# Designing a nanobody against a thiamine-binding protein domain

The target is a thiamine-binding protein domain-containing protein from Kickxellaceae.

Target sequence: MYVSGEIQIVPIGADVSFTRYIAKVKTILDASGLQHTMHDSGTNFQGDFALVTRVTEECMQSVMDNGAPRVLCYLKLGARTDKEYAKELPAAEKVKKYLDQQQQEQ

Starting nanobody, numbered sequentially rather than by an antibody scheme: QVQLQESGGGLVQPGGSLRLSCAASGSISSDNWVGWYRQAPGKQREPVAISFRGGGTSYAEPVKGRFTISRDNAQNKVYLQMNSLKPEDTAVYYCWLLNFRAGRSSWGQGTQVTVSS

Structure prediction before any mutation:
């Protein structure tokens, strides 16, 4: 099943900086081949459900392996069959493309 | 850095089968993800099949039920069995390895698969 969503990983009870954990998560996301965009509140993604699930597990495990005794994960998932997912266009670029097309039609 | 070399590509008729092989120059650890990506003309490279560490697999929707990934860690080999091939499967297929300890991916040079009548 192809899914889209957002993941946020929060280390709990760690003595090291939050930035170190975010760097580990980004390294895993970049290397995994999962289509994603990291932002201040988490990471937007889309891909196969099995890939998303294993990347999530690897990110959580990495955070704990690097010194956090607990990890909290917020995972939002969606799936649809009525339209195709946008491959590489972030939402802001979709809006810009729509506005550009309206100008050409006028 | 592990070097990867693909083989088994070629020309095949629709409905046919191919088996891709990937030989690694170094040890494939049970802690690695291994897999296959493909790149069709004019498209970006996309994941096709992944074998996770500890077991489990992921397949792209267009190939589910037709393609099967397997791995032989003792022989340092990765395989992709491709059945019921379609013209849309025409692409360069790349072997891929992810080392989580190093945070580094390794790629093969690719093998061409062409599905045409």
């Amino acid at each position: 099943m192809y899914v889209s969503g957002e993941i946020q990983i929060v280390p709990i009870g760690a003595d090291v900086s939050f930035t170190r954990y975010i760097a580990k998560v980004k390294t895993i996301l970049d290397a995994s081949g999962l289509q994603h965009t990291m932002h201040d509140s988490g990471t937007n993604f889309q891909g196969d459900f099995a890939l998303v699930t294993r990347v999530t597990e690897e990110c959580m495990q990495s955070v704990m392996d690097n010194g956090a005794p607990r990890v909290l994960c917020y995972l939002k998932l969606g799936a649809r069959t009525d339209k195709e997912y946008a491959k590489e266009l972030p939402a802001a670029e979709k809006v810009k493309k729509y506005l550009d097309q309206q100008q050409q039609e006028q | 850095q592990v070097q990867l070399q693909e083989s088994g590509g070629g020309l095949v008729q629709p409905g046919g089968s191919l088996r891709l092989s990937c030989a690694a120059s170094g040890s494939i650890s049970s802690d690695n993800w291994v897999g296959w990506y493909r790149q069709a003309p004019g498209k970006q490279r996309e994941p096709v099949a992944i074998s996770f560490r500890g077991g489990g697999t992921s397949y792209a929707e267009p190939v589910k039920g037709r393609f099967t990934i397997s791995r032989d860690n003792a022989q340092n080999k990765v395989y992709l069995q491709m059945n019921s091939l379609k013209p849309e499967d025409t692409a360069v297929y790349y072997c891929w390895l992810l080392n989580f300890r190093a945070g580094r991916s390794s790629w093969g040079q690719g093998t061409q698969v062409t599905v045409s009548s």

All structures and binding changes described here are computer predictions, not laboratory measurements.

## Mutant 1

Problem: What happens when the binder's tryptophan 33, in CDR1, changes to arginine?

Solution: The modelled interface deteriorates sharply, and the starting design remains the baseline. Trp33 lies against the target's Leu51, Arg54, Val55 and Glu58, and hydrogen-bonds to Glu58. With arginine, no reliable binding arrangement emerges. A flexible, charged chain probably cannot replace a broad ring on this partly hydrophobic helix surface.

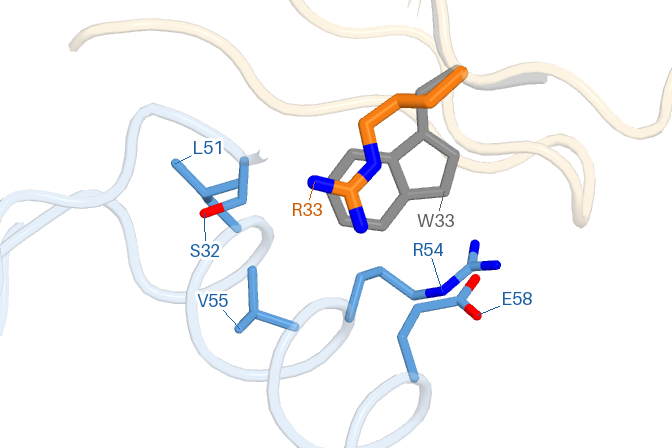
Tryptophan 33 to arginine, overlaid on the earlier pose near target Leu51, Arg54, Val55 and Glu58, with the old side chain gray, the new one orange and the target's residues blue. Only one of the repeated predictions is pictured each time, with dashes for its possible hydrogen bonds; a bond that most other predictions lack is treated as absent in the text.

## Mutant 2

Problem: How does tryptophan 33 to lysine fare?

Solution: Predicted affinity decreases steeply, so the baseline stays. The binder again cannot be placed with confidence. Lysine could in principle pair with the target's Glu58, but it brings positive charge near Arg54 and removes the ring, suggesting that nonpolar bulk matters more here.

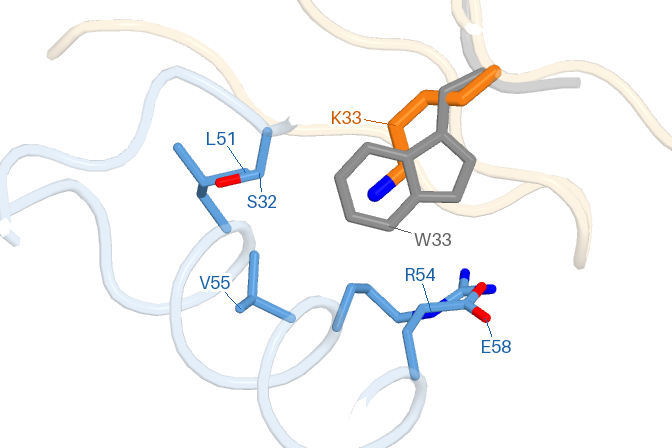
Tryptophan 33 to lysine, overlaid on the earlier pose near target Leu51, Arg54, Val55 and Glu58.

## Mutant 3

Problem: What does glycine 103 to proline do in the binder's CDR3?

Solution: The predicted effect is positive, and this mutant becomes the baseline. Gly103 only grazes the target's Thr27, whereas proline rests against it. The ring adds nonpolar surface and may also stiffen the loop.

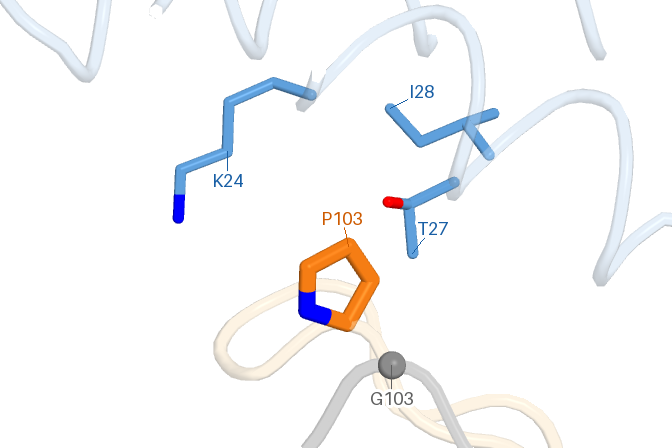
Glycine 103 to proline, beside target Lys24, Thr27 and Ile28.

## Mutant 4

Problem: Also in CDR3, what follows from phenylalanine 100 to leucine?

Solution: This swap is predicted to diminish binding and is dropped. Phe100 contacts the target's Ile28 and Glu58, while leucine merely brushes Glu58. The binder shifts, with its Trp33 leaving target Leu51, Arg54 and Val55 for Ile28 and Ser32. Leucine seems too small to span the space that the ring covers.

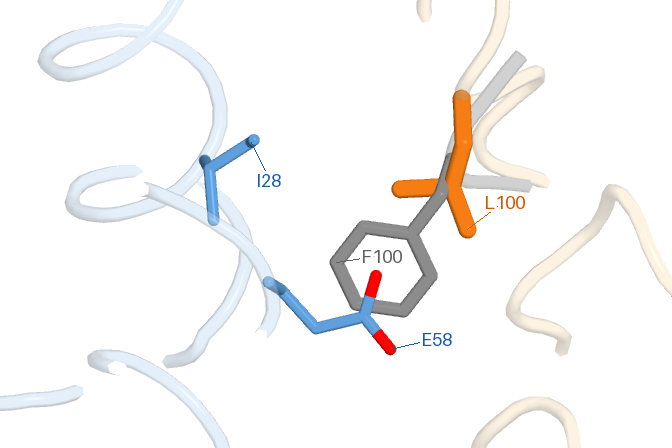
Phenylalanine 100 to leucine, beside target Ile28 and Glu58.

## Mutant 5

Problem: In the binder's CDR2, how does serine 58 to histidine affect the model?

Solution: The calculation disfavors it, leaving the baseline unchanged. Ser58 hydrogen-bonds to Asp48 on a target strand. Histidine gives up that bond and leans on Asp48 and Leu51. As the pose moves, the binder's Trp33 and Ile50 leave target Leu51 for Ser32. In this setting, the new contacts apparently do not repay the losses.

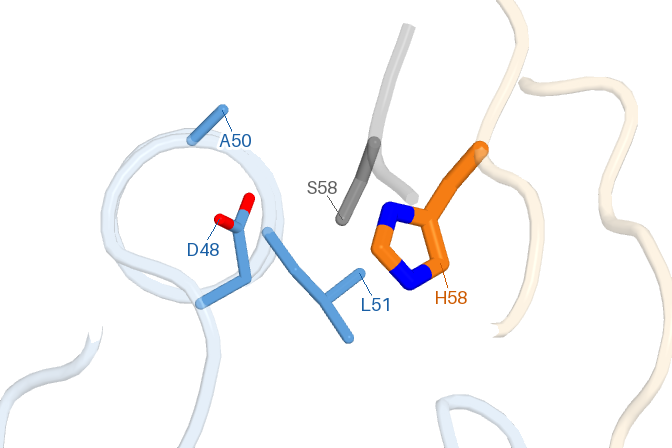
Serine 58 to histidine, beside target Asp48, Ala50 and Leu51.

## Mutant 6

Problem: What if serine 58 to histidine is combined with phenylalanine 100 to leucine?

Solution: The modelled interface deteriorates, and neither swap is kept. His58 touches the target's Leu51 without serine's bond to Asp48, and Leu100 keeps Ile28 but loses Glu58. The binder slides much as it does with histidine alone, and neither swap rescues the other.

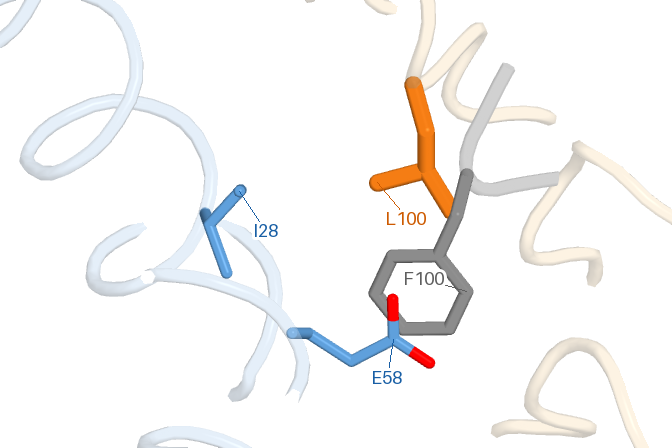
Phenylalanine 100 to leucine in the double mutant, beside target Ile28 and Glu58.

## Mutant 7

Problem: How does CDR2 respond to phenylalanine 52 to tyrosine together with serine 58 to threonine?

Solution: The predicted effect is strongly negative, and the baseline holds. There, Phe52 sits against the target's Ala50, Leu51 and Arg54, and Ser58 bonds to Asp48. The mutant gives no trustworthy complex. An added hydroxyl and methyl group could each crowd the interface, but this pair cannot show which is responsible.

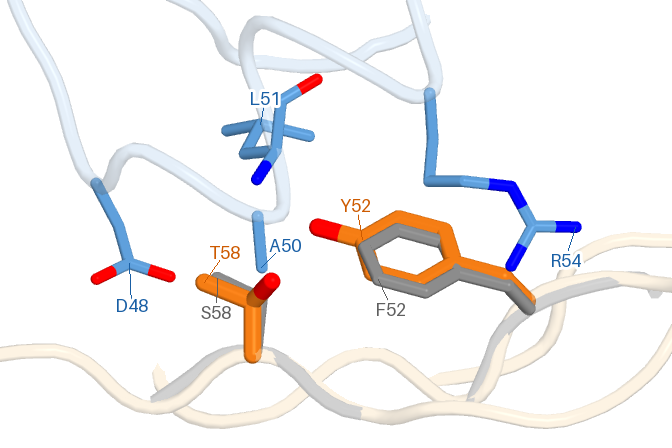
Phenylalanine 52 to tyrosine and serine 58 to threonine, overlaid on the earlier pose near target Asp48, Ala50, Leu51 and Arg54.

## Mutant 8

Problem: What is the effect of phenylalanine 52 to tryptophan in the binder?

Solution: Predicted affinity decreases greatly, and the swap is discarded. Phenylalanine's fit against target Ala50, Leu51 and Arg54 gives way to an uncertain placement of the whole binder. Tryptophan is also aromatic, but its double ring may be too large for this spot.

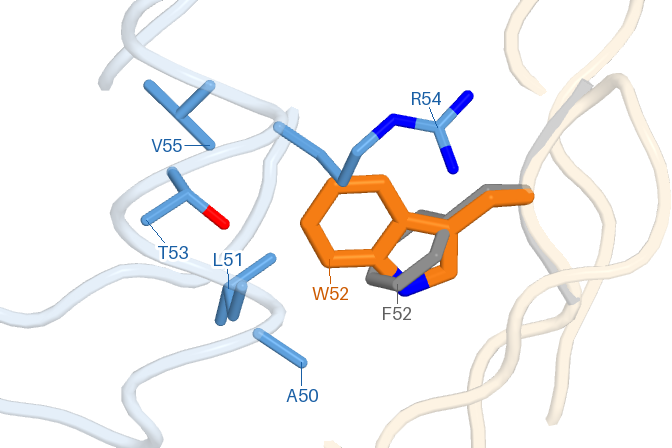
Phenylalanine 52 to tryptophan, overlaid on the earlier pose near target Ala50, Leu51 and Arg54.

## Mutant 9

Problem: And what about phenylalanine 52 to tyrosine alone?

Solution: It is heavily disfavored by the calculation, so Phe52 stays. Tyrosine retains the target's Leu51 and Arg54 and adds a hydrogen bond to the Leu51 backbone. However, it loses Ala50, and the binder's Ser58 loses its bond to target Asp48. These modest changes do not fully explain so large a drop, although this swap alone could account for mutant 7.

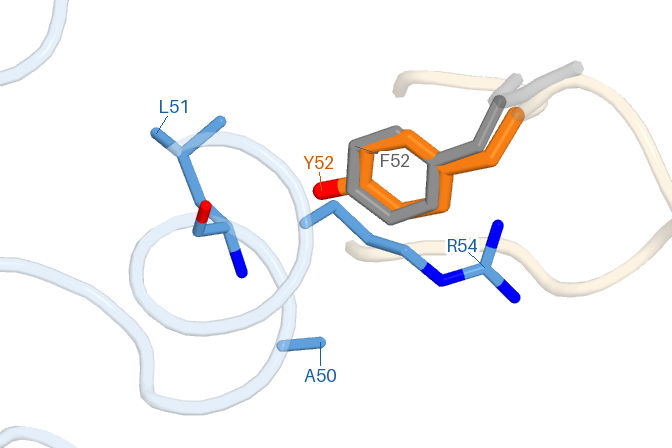
Phenylalanine 52 to tyrosine, beside target Ala50, Leu51 and Arg54.

## Mutant 10

Problem: What comes of pairing phenylalanine 52 to isoleucine with threonine 57 to aspartate, both in CDR2?

Solution: The pair is predicted to diminish binding severely and is not adopted. In the baseline, Thr57 just skims the target's Ala50, which Phe52 also contacts. The mutant has no dependable pose. Losing the flat ring or placing a charge beside nonpolar Ala50 might each contribute.

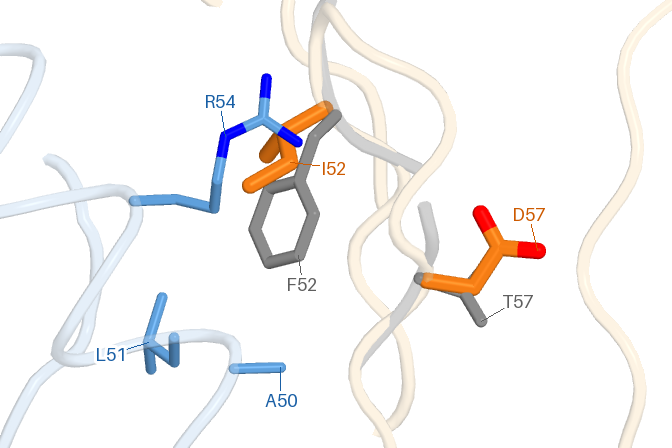
Phenylalanine 52 to isoleucine and threonine 57 to aspartate, overlaid on the earlier pose near target Ala50, Leu51 and Arg54.

## Mutant 11

Problem: How does the binder fare with serine 58 to lysine?

Solution: The modelled interface deteriorates drastically, and the baseline stands. Serine's hydrogen bond to target Asp48 gives way to no credible docking, although lysine could form a salt bridge there. Its long, charged chain may fit poorly beside the target's hydrophobic Leu51.

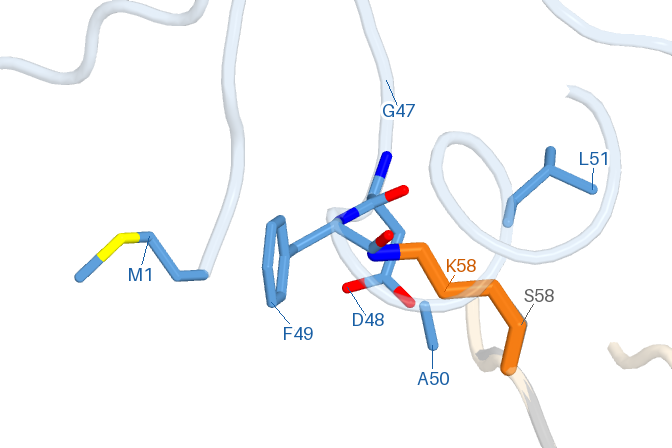
Serine 58 to lysine, overlaid on the earlier pose near target Asp48, Ala50 and Leu51.

## Mutant 12

Problem: What happens in CDR2 with isoleucine 50 to leucine plus phenylalanine 52 to serine?

Solution: Predicted affinity decreases sharply, and both swaps are left behind. Ile50 and Phe52 both cover the target's Leu51 in the baseline, while the mutant's position is unresolved. Reshaping one side chain and shrinking the other plausibly uncovers this hydrophobic patch, though their effects cannot be separated.

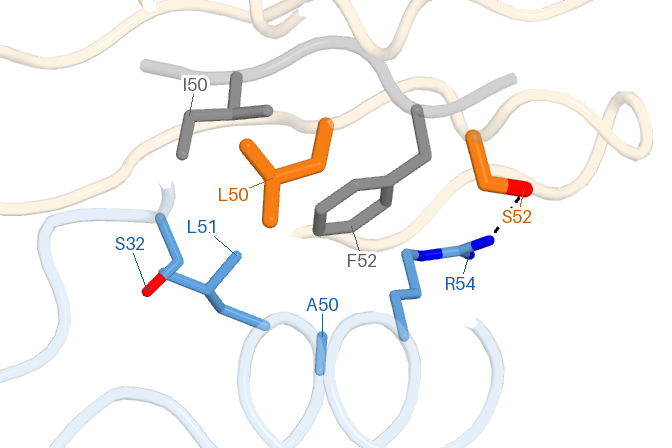
Isoleucine 50 to leucine and phenylalanine 52 to serine, with target Ser32, Ala50, Leu51 and Arg54.

## Mutant 13

Problem: What results from serine 58 to histidine alongside serine 105 to leucine, in CDR3?

Solution: The modelled interface improves, making this the new baseline. His58 again trades the bond to target Asp48 for contact with Asp48 and Leu51. Where Ser105 hardly reaches the target's Ala31, leucine settles against Thr27 and Ala31. The pose shifts, carrying the binder's Trp33 from target Leu51, Arg54 and Val55 to Ile28 and Ser32, while its framework Tyr37 bonds to the target's Asp30 backbone.

Mutant 5 differs only in lacking Leu105, so leucine makes the difference when His58 is present, perhaps by anchoring the shifted pose. Whether histidine itself helps remains unknown.

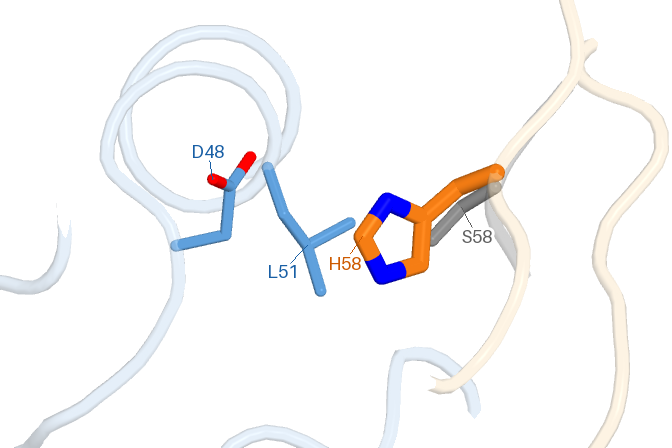
Serine 58 to histidine near target Asp48 and Leu51, with the old binder overlaid on the new pose.

## Mutant 14

Problem: Back in CDR3, what does proline 103 to tyrosine do?

Solution: This swap is predicted to boost binding and joins the baseline. In the shifted pose, Pro103 makes only glancing contact with the target's Lys24 and Thr27. Tyrosine lies against Lys24 and Ser62 and hydrogen-bonds to Ser62 and Asn66. The binder's Trp33 also bonds to target Glu58 again, although its Ala102 loses a backbone bond to target Lys24. A long ring with a polar tip seems well suited to reaching these helical residues.

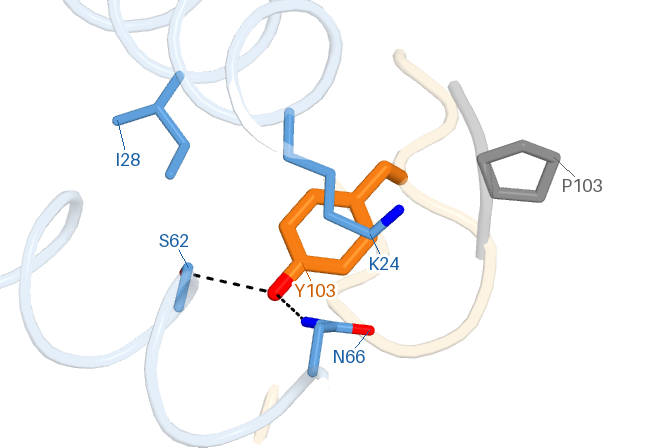
Proline 103 to tyrosine, beside target Lys24, Ile28, Ser62 and Asn66.

## Mutant 15

Problem: How does leucine 98 to tyrosine, in the same loop, turn out?

Solution: The predicted effect is negative, so Leu98 is retained. Leucine nestles against the target's Ile28 and Ala31. Tyrosine keeps both and adds contact and a hydrogen bond with Thr27. Elsewhere, however, binder Arg53 loses its salt bridge to target Asp65, and binder Tyr103 loses its bond to target Ser62. The larger ring may gain locally while disturbing more valuable interactions.

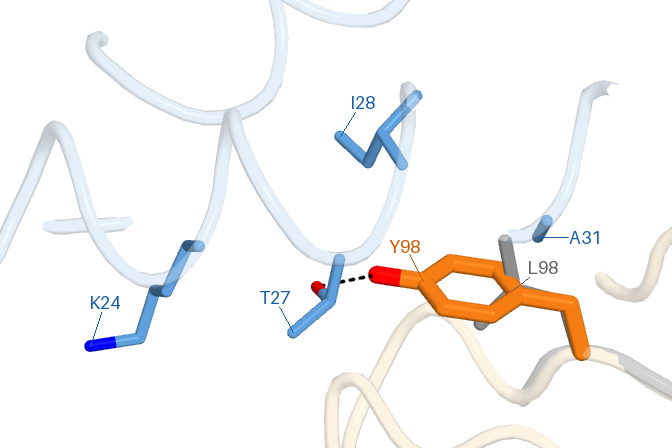
Leucine 98 to tyrosine near target Thr27, Ile28 and Ala31, with the old binder overlaid on the new pose.

## Mutant 16

Problem: What follows when arginine 53 changes to serine in the binder's CDR2?

Solution: The calculation strongly disfavors the swap, and the baseline is kept. Arg53 lies along the target's Glu58 and forms salt bridges with Glu58 and Asp65. Serine preserves the backbone hydrogen bond to target Arg54 and adds a side-chain one, but cannot replace those bridges. The binder's Trp33 and Tyr103 also lose their bonds to target Glu58 and Ser62, respectively. This acidic patch appears to need a long, positive partner.

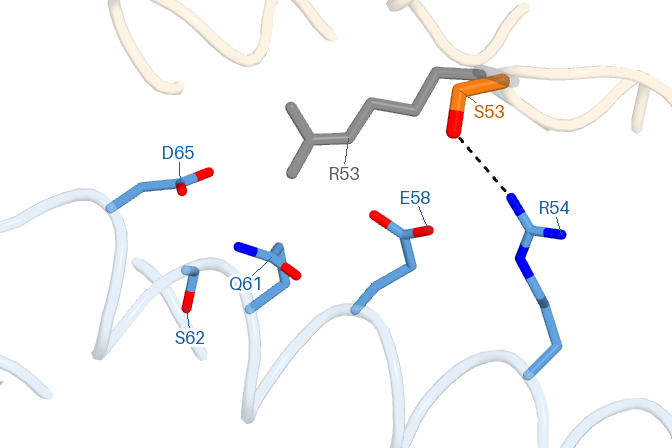
Arginine 53 to serine, beside target Arg54, Glu58 and Asp65.

## The resulting design

The best design is mutant 14, which differs from the start by serine 58 to histidine, glycine 103 to tyrosine and serine 105 to leucine. Its predicted interface is confident and greatly improved over the starting one.

Final sequence: QVQLQESGGGLVQPGGSLRLSCAASGSISSDNWVGWYRQAPGKQREPVAISFRGGGTHYAEPVKGRFTISRDNAQNKVYLQMNSLKPEDTAVYYCWLLNFRAYRLSWGQGTQVTVSS

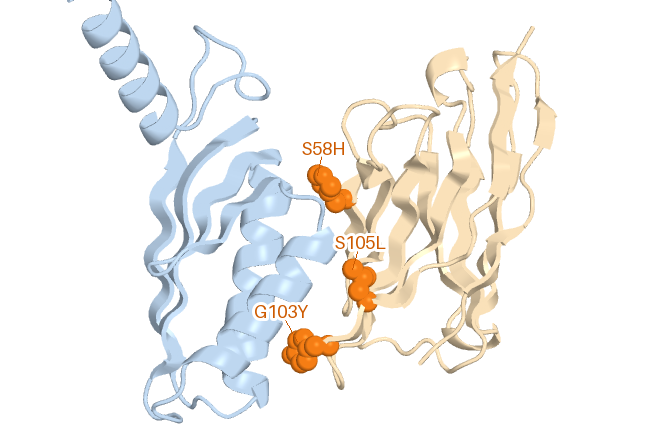
The final complex, with the target pale blue, the binder pale orange and side chains that differ from the start as orange spheres.

## What this target wants

The predictions favor a binder that covers the target's nonpolar helix surfaces with closely fitting side chains. Around target Ile28 and Ala31, they favor the binder's aromatic Trp33 and Phe100 and aliphatic Leu98 and Leu105. Against target Leu51 and Arg54, they favor phenylalanine at binder position 52, where even tyrosine and tryptophan fare poorly.

On the polar side, the models prefer binder Arg53 for target Glu58 and Asp65, and binder Tyr103 for target Ser62 and Asn66. Histidine at binder position 58 is supported only in company with Leu105.

The calculations argue against positive charges at binder positions 33 and 58, shrinking the side chain at 53 or 100, and tyrosine at 98. They also suggest that a new hydrogen bond is worth little if it disturbs the contacts around it.